The target is a STAS-like domain-containing protein from Nitrobacteraceae, possibly one domain of a longer protein. Residues are numbered sequentially along each chain shown, not by an antibody scheme.

Target sequence: MVMEMRERIVVARTSGRADTAEQGSRLYDALCNALARRDVIVELDFQSITTATSSFANLAFVQLLTRWPLAELKHRLRVVNSTRQINEMIKSRLEREGNSGKAVA

The binder is a nanobody, a single antibody domain that reaches its target mainly through three loops, CDR1, CDR2 and CDR3.

Starting nanobody: QVQLVEYGGGSVQAGGYLRLSCVASGSNFVILTMGWYRQAPGKERELVASIRVNGKTNYADSVKGRFTISRDNAKNTVYLQMNSLKPEDTAVYYCAARVFGDTERTYWGQGTQVTVSS

The predicted pose of the binder on its target:
Amino acid sequence: MVMEMRERIVVARTSGRADTAEQGSRLYDALCNALARRDVIVELDFQSITTATSSFANLAFVQLLTRWPLAELKHRLRVVNSTRQINEMIKSRLEREGNSGKAVA
Amino acid sequence: QVQLVEYGGGSVQAGGYLRLSCVASGSNFVILTMGWYRQAPGKERELVASIRVNGKTNYADSVKGRFTISRDNAKNTVYLQMNSLKPEDTAVYYCAARVFGDTERTYWGQGTQVTVSS
């Protein structure tokens, strides 16, 4: 029997803001810990954060592609209390690198 | 800042094998794509093989079936297994990576010589 467990990560408490690669790395670590449990759905709460940079999105989310396929991430990550800008940044970066990606140079 | 260092070059007879590795070091970056390029004297640098963050690979036609690229994300390392080597594989092999930290940049290793004698 497989139970779907839910874990909530409040992004502001984990990374402070969503502006830098270093802040993205902190969220990445929390996401890896939560996602390591196969049956966990991760709810990412962006309360208090209105924008995210590509640096943050790459380090927090695109880096997850080194460990999980895009389809699994789409199923297991739920973004809440966010903005259109944040949703589009995360989606566009993941899809760019998860579906096709650019060749080196 | 990211640094790439190649290992595993050397001399081998035709039909032999070599395994190259490229280790990336630094902090707060993600490697979007890593690859191997090669350059023989008097020729342009050419792509040999690449592997993306999602694991998908691409190979030059001249090496398909003989070379295999792989990455170990825990070690930030990419490998090139080169089997059934031919004299025409003789070149300097360069590791390259498309990397994102606070900006997107391409980094190159110093190169490692591969020589295949008949």
């Amino acid at each position: 029997m497989v139970m779907e467990m839910r874990e909530r990560i409040v992004v502001a408490r984990t990374s402070g803001r969503a502006d830098t690669a270093e802040q993205g790395s902190r969220l990445y670590d929390a996401l890896c810990n939560a996602l390591a449990r196969r049956d966990v759905i991760v709810e990412l709460d962006f309360q208090s954060i209105t924008t995210a940079t590509s640096s943050f999105a790459n380090l927090a989310f695109v880096q997850l592609l080194t460990r999980w396929p895009l389809a699994e991430l789409k199923h297991r990550l739920r973004v809440v209390n966010s903005t259109r800008q944040i949703n589009e940044m995360i989606k566009s970066r993941l899809e760019r690198e998860g579906n096709s990606g650019k060749a080196v140079a | 800042q990211v640094q790439l260092v190649e290992y595993g070059g050397g001399s081998v007879q035709a039909g032999g094998y070599l395994r190259l590795s490229c280790v990336a070091s630094g902090s707060n970056f993600v490697i979007l794509t890593m690859g191997w390029y090669r350059q023989a004297p008097g020729k342009e640098r050419e792509l040999v093989a690449s592997i993306r963050v999602n694991g998908k690979t691409n190979y030059a036609d001249s090496v398909k079936g003989r070379f295999t690229i792989s990455r170990d994300n825990a070690k930030n390392t990419v490998y090139l297994q080169m089997n059934s080597l031919k004299p025409e594989d003789t070149a300097v092999y360069y590791c390259a990576a498309r990397v994102f930290g606070d900006t997107e940049r391409t980094y190159w290793g110093q190169g490692t010589q591969v020589t295949v004698s008949s």

The site combines helical surface (A21 to S25, S54 to T66, R93 to N99) with a loop running from S100 to A105. It offers greasy patches around L59, V62 and L65, charges at E22, R93, R96 and E97, and exposed backbone near the chain's end.

In the starting model, binder V30 and F100 lie against the helix around target N58, while L32 and V53 reach E97. Binder R98 forms a salt bridge with E97, and the side chains of N54 and R52 hydrogen-bond to the backbone of target G98 and S100. Structures and outcomes alike are computed; nothing here was measured in a laboratory.

Each mutant below is built on the working design, the best one so far.

### N to L at position 54, G to K at position 101

The mutations are N to L at position 54 in CDR2 and G to K at position 101 in CDR3. Predicted affinity decreases sharply, and the working design stays as it was. Before the change, N54 hydrogen-bonds to the backbone of target G98, and the binder's G101 uses its own backbone to bond target S55. The mutant has no reliable modelled placement, so its new contacts can't be read. Leucine's side chain cannot hydrogen-bond, which may contribute, but the two mutations are not separated.

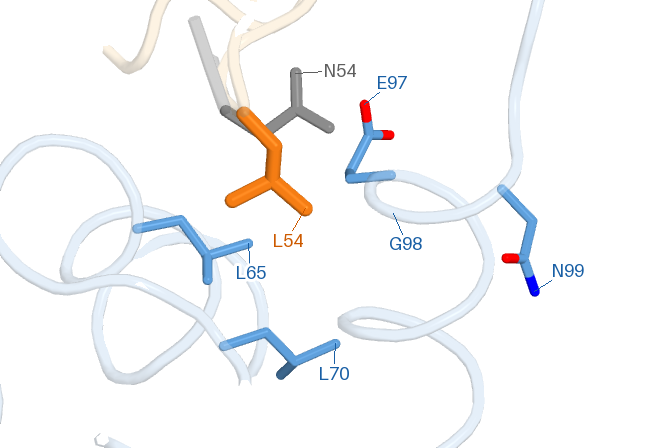
N54L in close-up, with the old side chain gray, the new one orange and target residues L65, L70, E97, G98 and N99 blue. Here and below, any dashes link polar atoms that lie close in one sampled model; a bond that most other predictions lack is treated as absent in the text.

### N to L at position 28, V to I at position 53

This mutant changes N to L at position 28 in CDR1 and V to I at position 53 in CDR2. The modelled interface improves, and both mutations enter the working design. L28 keeps the contact with target E22. I53 holds on to L65 and E97 and adds V62 and T66, probably because isoleucine is larger and covers more of this greasy patch. The gain comes despite two losses: V30 no longer touches N58, and the binder's G101 gives up its backbone bond to S55. Which mutation matters more is unknown.

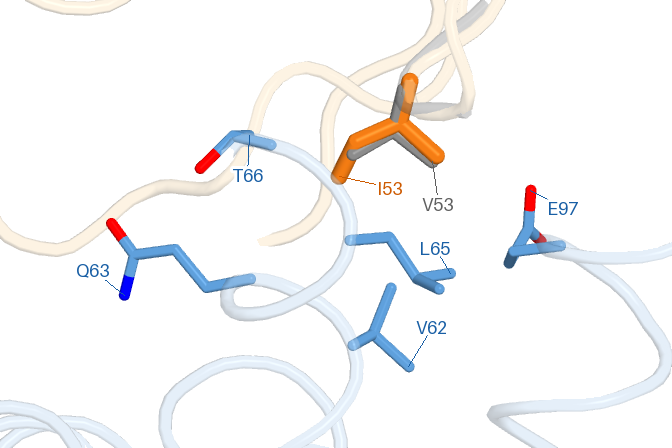
V53I beside target residues V62, Q63, L65, T66 and E97.

### L to H at position 28, F to L at position 100

Here L becomes H at position 28 in CDR1, and F becomes L at position 100 in CDR3. The modelled interaction gets weaker, and neither mutation is kept. H28 actually gains contacts, touching target A21 and E22 and hydrogen-bonding S25. Binder D102 also bonds the backbone of A21. At position 100, though, phenylalanine rests on S54, S55 and N58, while leucine reaches only N58. The smaller side chain, without an aromatic ring, plausibly costs more than the new polar contacts return.

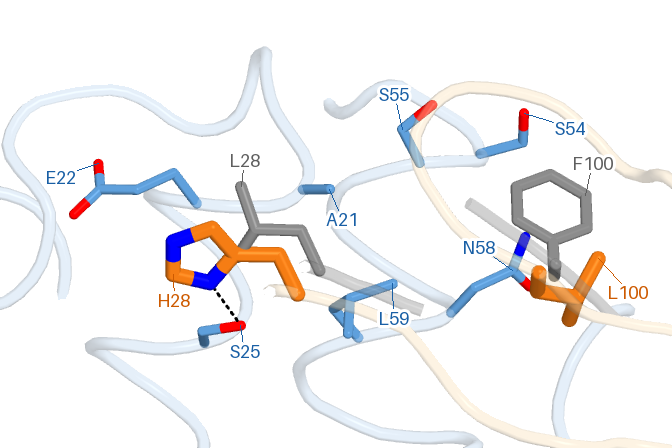
L28H and F100L with target residues A21, E22, S25, S54, S55, N58 and L59.

### T to H at position 33

A single mutation, T to H at position 33 in CDR1, makes the modelled interface deteriorate. The working design keeps T33, which sits against target V104. Histidine makes no lasting contact with the target. It is bulkier and more polar than the space beside a valine seems to suit.

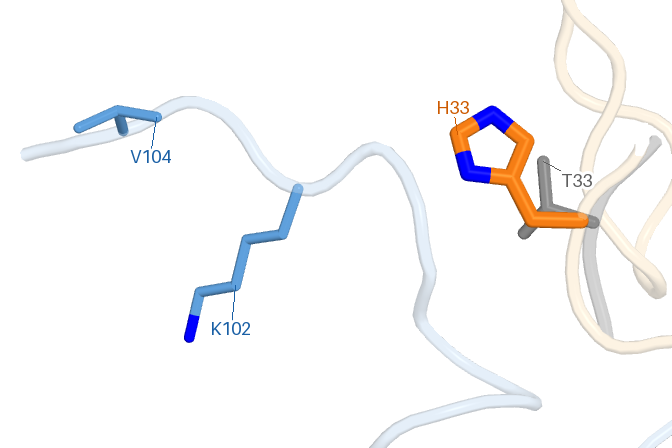
T33H near target residues K102 and V104.

### L to F at position 32, G to P at position 35, E to G at position 104

Three mutations come together: L to F at position 32 and G to P at position 35, both in CDR1, and E to G at position 104 in CDR3. Predicted affinity drops steeply, so all three are dropped. In the working design L32 touches target E97, G35 lies at the edge of V104, and E104 comes near R96. The mutant can't be placed with confidence. Glycine removes the negative charge facing R96, a likely loss, but no single mutation can be blamed.

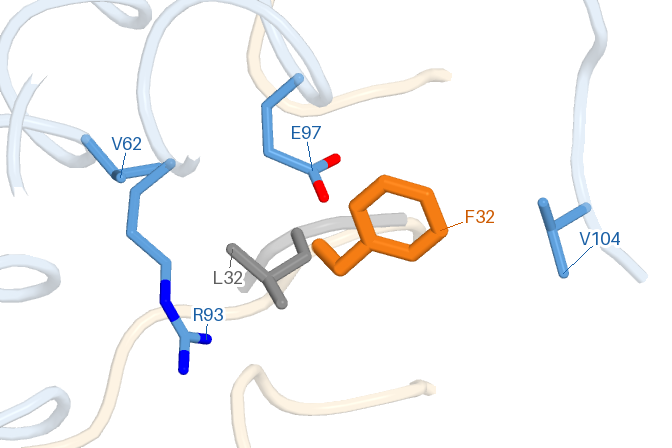
L32F with target residues V62, R93, E97 and V104.

### L to M at position 28, R to Y at position 98, F to L at position 100

The mutations are L to M at position 28 in CDR1, with R to Y at position 98 and F to L at position 100 in CDR3. Predicted affinity decreases, and the working design is unchanged. M28 still meets target E22. Y98 trades the salt bridge with E97 for a hydrogen bond and contact with K102, and L100 again keeps only N58. Binder E104 gains a salt bridge with R93, which does not make up the difference. Losing the positive charge opposite E97 is a plausible part of the cause.

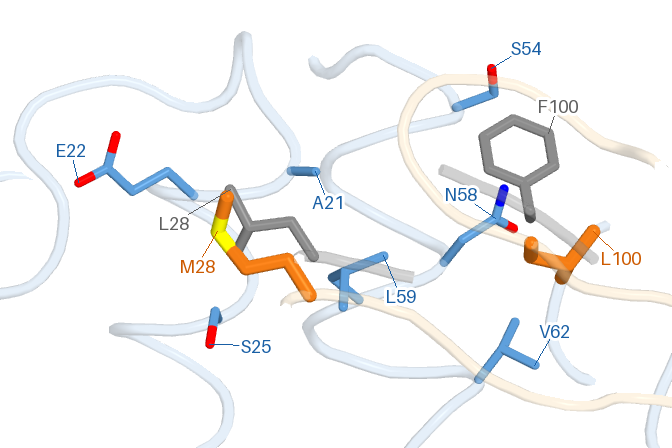
L28M and F100L around target residues A21, E22, S25, S54, N58, L59 and V62.

### E to D at position 104

Changing E to D at position 104 in CDR3 weakens the modelled interaction, and E104 stays. Glutamate only grazes target R96, yet aspartate loses even that, and F100 lets go of S54. The charge is the same, so the shorter side chain is the likely reason.

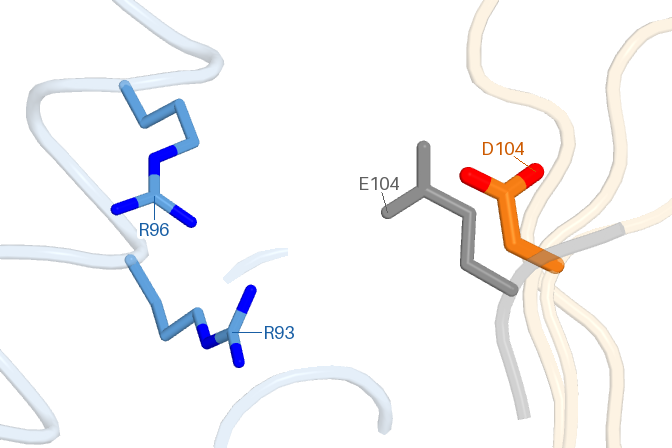
E104D facing target residues R93 and R96.

### M to I at position 34, N to R at position 54, F to P at position 100

This mutant carries M to I at position 34 in CDR1, N to R at position 54 in CDR2 and F to P at position 100 in CDR3. The modelled interface deteriorates badly, and nothing is carried forward. M34 has only a marginal contact with target V104, but N54 bonds the backbone of G98 and F100 covers S54, S55 and N58. No dependable placement emerges for the mutant. Proline lacks the aromatic ring that covers those three residues, which may be one factor among several.

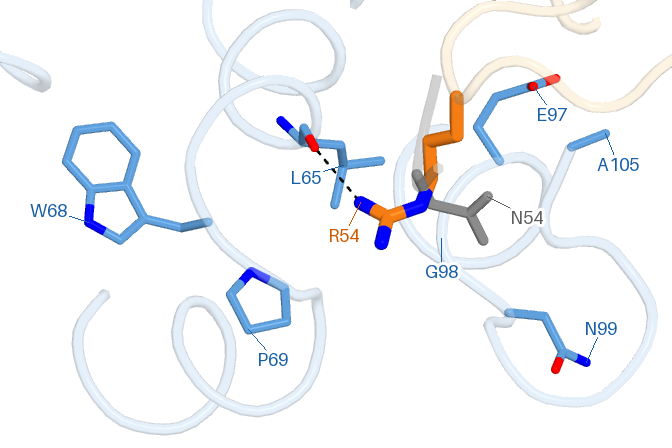
N54R with target residues L65, W68, P69, E97, G98, N99 and A105.

### A to I at position 96, F to Y at position 100

A becomes I at position 96 and F becomes Y at position 100, both in CDR3. Predicted affinity is essentially unchanged, so the working design stands. Y100 keeps its ring against target S54 and N58 and adds a hydrogen bond to S54, though it leaves S55. I96 loses a faint contact with V104. Elsewhere V30 regains N58, and the side chains of R52 and N54 bond the backbone of N99. Why these additions bring no predicted gain is not clear from the contacts.

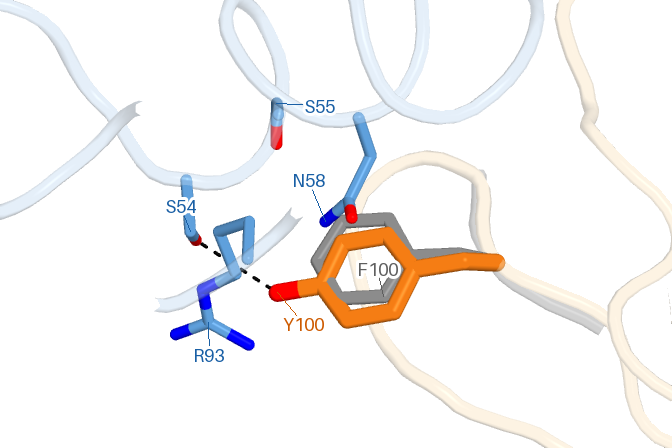
F100Y beside target residues S54, S55, N58 and R93.

### L to Y at position 32

One mutation, L to Y at position 32 in CDR1, sends predicted affinity down sharply. L32 remains. Leucine rests on target E97, but with tyrosine the model finds no trustworthy placement. Tyrosine's greater size and its polar hydroxyl may both fit poorly here. Because nothing else changes, the loss belongs to this position.

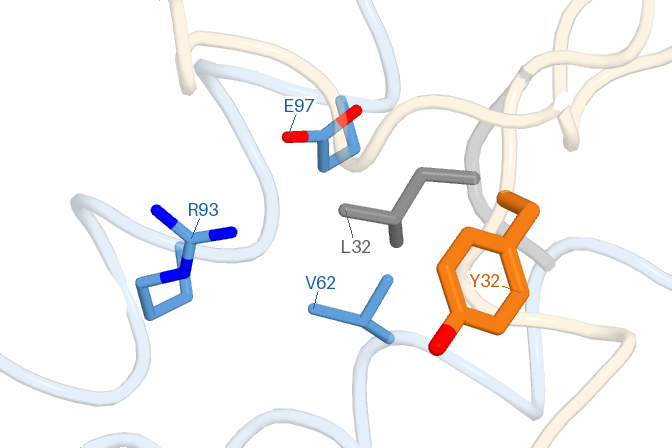
L32Y laid onto the earlier design's pose, with target residues V62, R93 and E97.

### T to W at position 33, I to N at position 53, F to S at position 100

T becomes W at position 33 in CDR1, I becomes N at position 53 in CDR2, and F becomes S at position 100 in CDR3. The modelled interaction becomes far weaker, and the mutant is set aside. The original residues cover target V104 (T33), the patch of V62, L65, T66 and E97 (I53), and S54, S55 and N58 (F100). The mutant's placement is too uncertain to interpret. Small or polar replacements for I53 and F100 probably give up greasy contact, but the shares can't be divided.

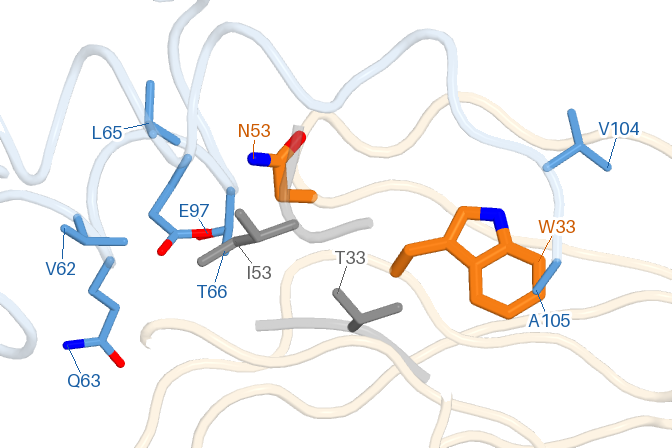
T33W and I53N near target residues V62, Q63, L65, T66, E97, V104 and A105.

### N to Y at position 54, A to G at position 96, G to D at position 101

The mutations are N to Y at position 54 in CDR2, with A to G at position 96 and G to D at position 101 in CDR3. Predicted affinity falls a long way, and the working design is kept. Y54 moves onto target P69 and loses the bond to the backbone of G98. G96 still brushes V104, and D101 sits near A21 and L59. T33 gains A103 and E104 gains a salt bridge with R93, without rescuing the mutant. Tyrosine's bulk may prevent the G98 bond, though the combination hides each mutation's share.

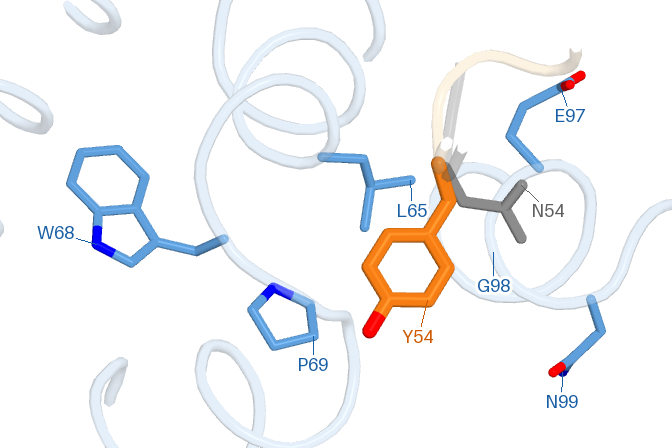
N54Y with target residues L65, W68, P69, E97, G98 and N99.

### F to H at position 29, A to E at position 96

F changes to H at position 29 in CDR1, and A to E at position 96 in CDR3. The modelled interface gets worse, and both mutations are left out. H29 keeps the same slight contact with target L59 and Q63 that F29 had. E96 loses its faint touch on V104; a charged side chain is a doubtful neighbor for valine. Contacts this small explain the result only weakly.

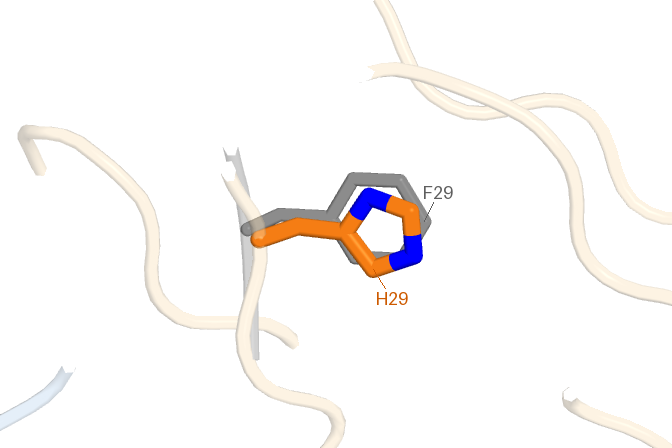
F29H, with no target residue close enough to be drawn.

### V to I at position 30, I to L at position 53, F to H at position 100

This mutant combines V to I at position 30 in CDR1, I to L at position 53 in CDR2 and F to H at position 100 in CDR3. Predicted affinity decreases greatly, so the working design holds. I30 widens its contact from target L59 and Q63 to include N58 and V62. L53, however, loses V62 and E97, and H100 exchanges S54 and S55 for a hydrogen bond to N58. Histidine's smaller, more polar ring may serve this spot less well than phenylalanine, but the three effects stay entangled.

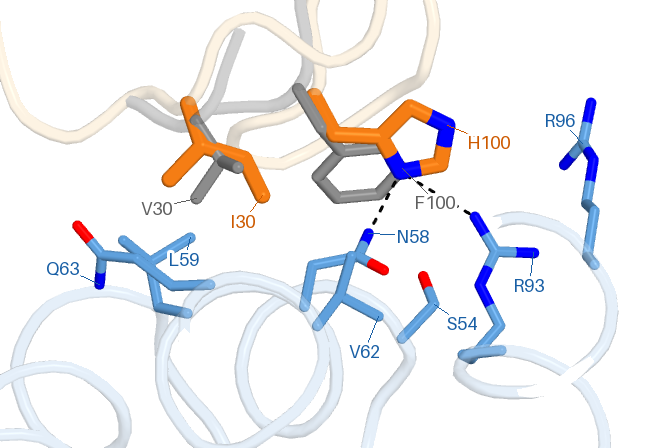
V30I and F100H around target residues S54, N58, L59, V62, Q63, R93 and R96.

### L to H at position 32, R to Y at position 52, I to T at position 53

L becomes H at position 32 in CDR1, while R becomes Y at position 52 and I becomes T at position 53 in CDR2. The modelled interaction weakens severely, and none of the three is adopted. R52 had bonded the backbone of target S100 and rested on S100 and G101, beside the contacts of L32 and I53. The mutant yields no clear placement. Threonine is smaller and more polar than isoleucine, a likely handicap on the greasy patch, though only one of three changes.

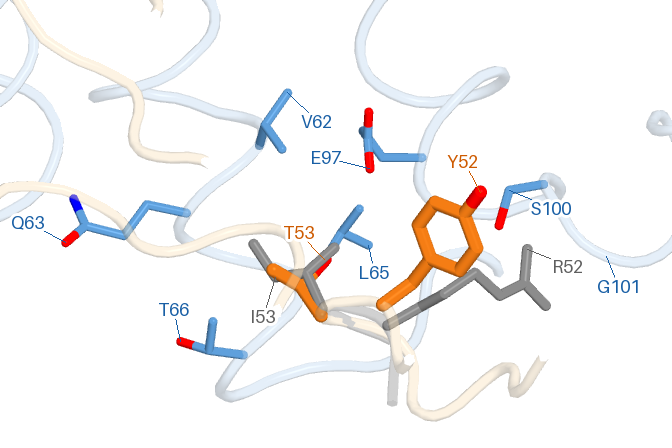
R52Y and I53T with target residues V62, Q63, L65, T66, E97, S100 and G101.

### L to Y at position 32, N to H at position 54, K to N at position 56

The mutations are L to Y at position 32 in CDR1, with N to H at position 54 and K to N at position 56 in CDR2. Predicted affinity drops heavily, and the working design does not change. N54 had its bond to the backbone of target G98, while K56 merely skimmed N99. Again the mutant can't be placed reliably. L to Y at position 32 does similar damage alone, so it may be enough to account for this loss; the other two remain unjudged.

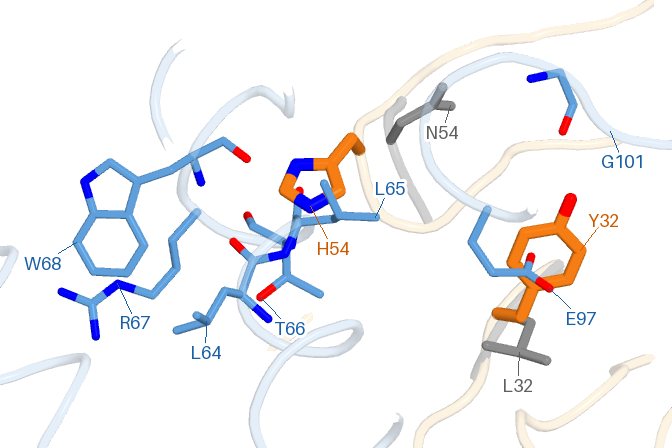
L32Y and N54H laid onto the earlier design's pose, with target residues L64, L65, T66, R67, W68, E97, S100 and G101.

### F to P at position 29, L to N at position 32

Both mutations lie in CDR1: F to P at position 29 and L to N at position 32. The modelled interface deteriorates strongly, and both are rejected. F29 only skirts target L59 and Q63, while L32 rests on E97. No firm placement is available for the mutant. Asparagine gives up leucine's hydrophobic character, a plausible cost, but proline at 29 may also contribute.

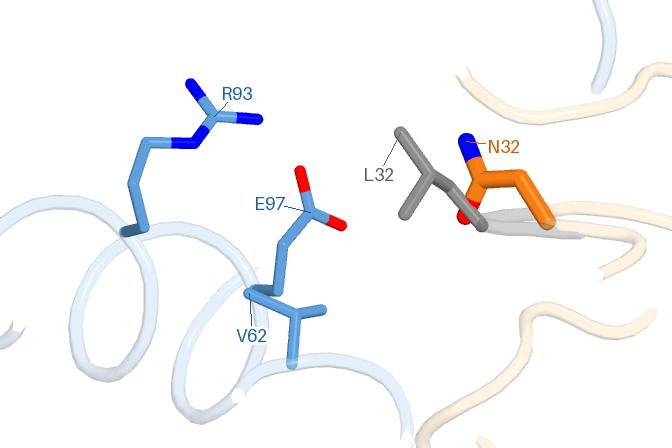
L32N with target residues V62, R93 and E97.

### F to I at position 29, T to A at position 33, T to G at position 103

F becomes I at position 29 and T becomes A at position 33, both in CDR1, and T becomes G at position 103 in CDR3. Predicted affinity increases, and all three mutations join the working design. I29 keeps the slight contact with target L59 and Q63, A33 still lies against V104, and position 103 has no lasting contact before or after. The gains are elsewhere: V30 touches N58 again, Y37 bonds the backbone of A105, and R52 bonds the backbone of target G101. The small alanine may let the loop with V104 sit well, but the three mutations are not separated.

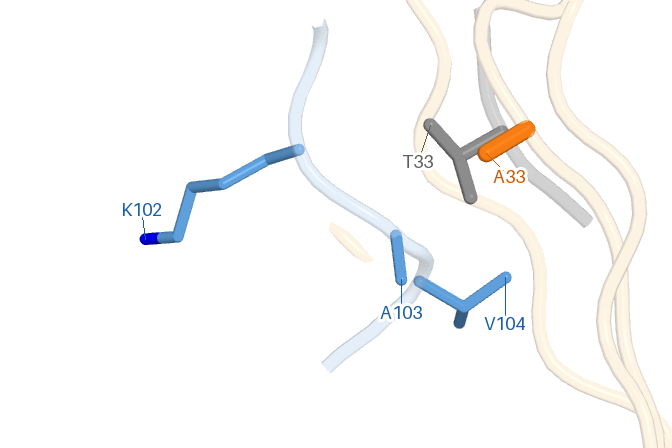
T33A beside target residues K102, A103 and V104.

### G to A at position 101

With G to A at position 101 in CDR3 as the only mutation, the modelled interaction gets stronger, and A101 enters the working design. The contacts do not explain why. Glycine had only grazed target S55, and alanine has no lasting contact at all. R52 also loses K102, and F100 loses S54. The predicted benefit belongs to this mutation, but its cause stays open.

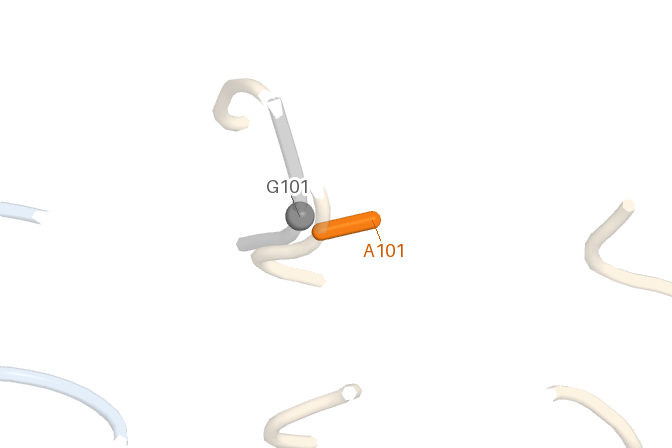
G101A, with no target residue close enough to be drawn.

### The best design

The overall best is this last mutant, with L28, I29, A33, I53, A101 and G103. Its predicted affinity is far above that of the starting nanobody.

Best nanobody: QVQLVEYGGGSVQAGGYLRLSCVASGSLIVILAMGWYRQAPGKERELVASIRINGKTNYADSVKGRFTISRDNAKNTVYLQMNSLKPEDTAVYYCAARVFADGERTYWGQGTQVTVSS

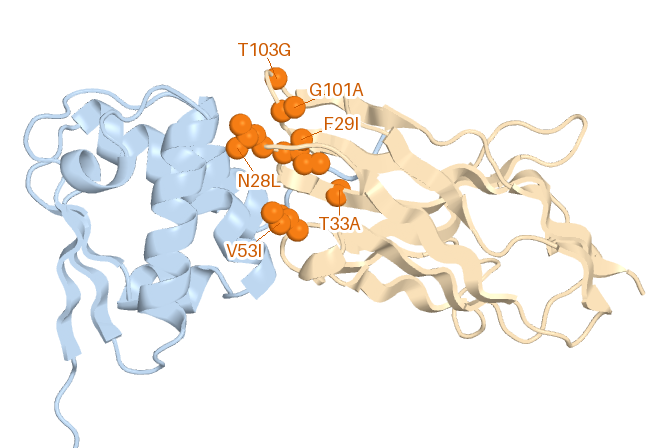
The whole final complex, target pale blue and binder pale orange, with the side chains that differ from the start as orange spheres.

### What this target wants from a binder

The predictions favor a greasy center with polar and charged contacts around it. Position 32 is the strictest: keep leucine against target E97. Tyrosine alone is sharply worse, and phenylalanine, histidine and asparagine appear only in failing combinations.

Position 100 favors a large aromatic side chain over S55, N58 and L59. Phenylalanine serves well, and tyrosine holds level alongside a change at 96. Leucine, histidine, serine and proline all occur in weaker mutants, always in company. At 53, isoleucine suits V62, L65 and T66; asparagine, threonine and leucine fall in losing groups.

Position 33 wants a small side chain beside V104. Histidine alone is worse, and alanine belongs to an improved set. Position 101 favors alanine over glycine, while lysine and aspartate appear in poor combinations.

For polar contacts, keep N54 for the backbone of target G98 and R52 for the backbone of S100 and G101. Keep R98 opposite E97, and E104 near R96, where shortening to aspartate alone weakens the prediction. The evidence for N54, R52 and R98 comes only from combined mutations.

Avoid bulk at 33, polar replacements at 32 and 53, and loss of the ring at 100. Treat proline in CDR1 with caution, since both mutants carrying it fare far worse, though never on its own. More contacts do not guarantee a better prediction: several weaker mutants gain some, and the final improvement comes with fewer.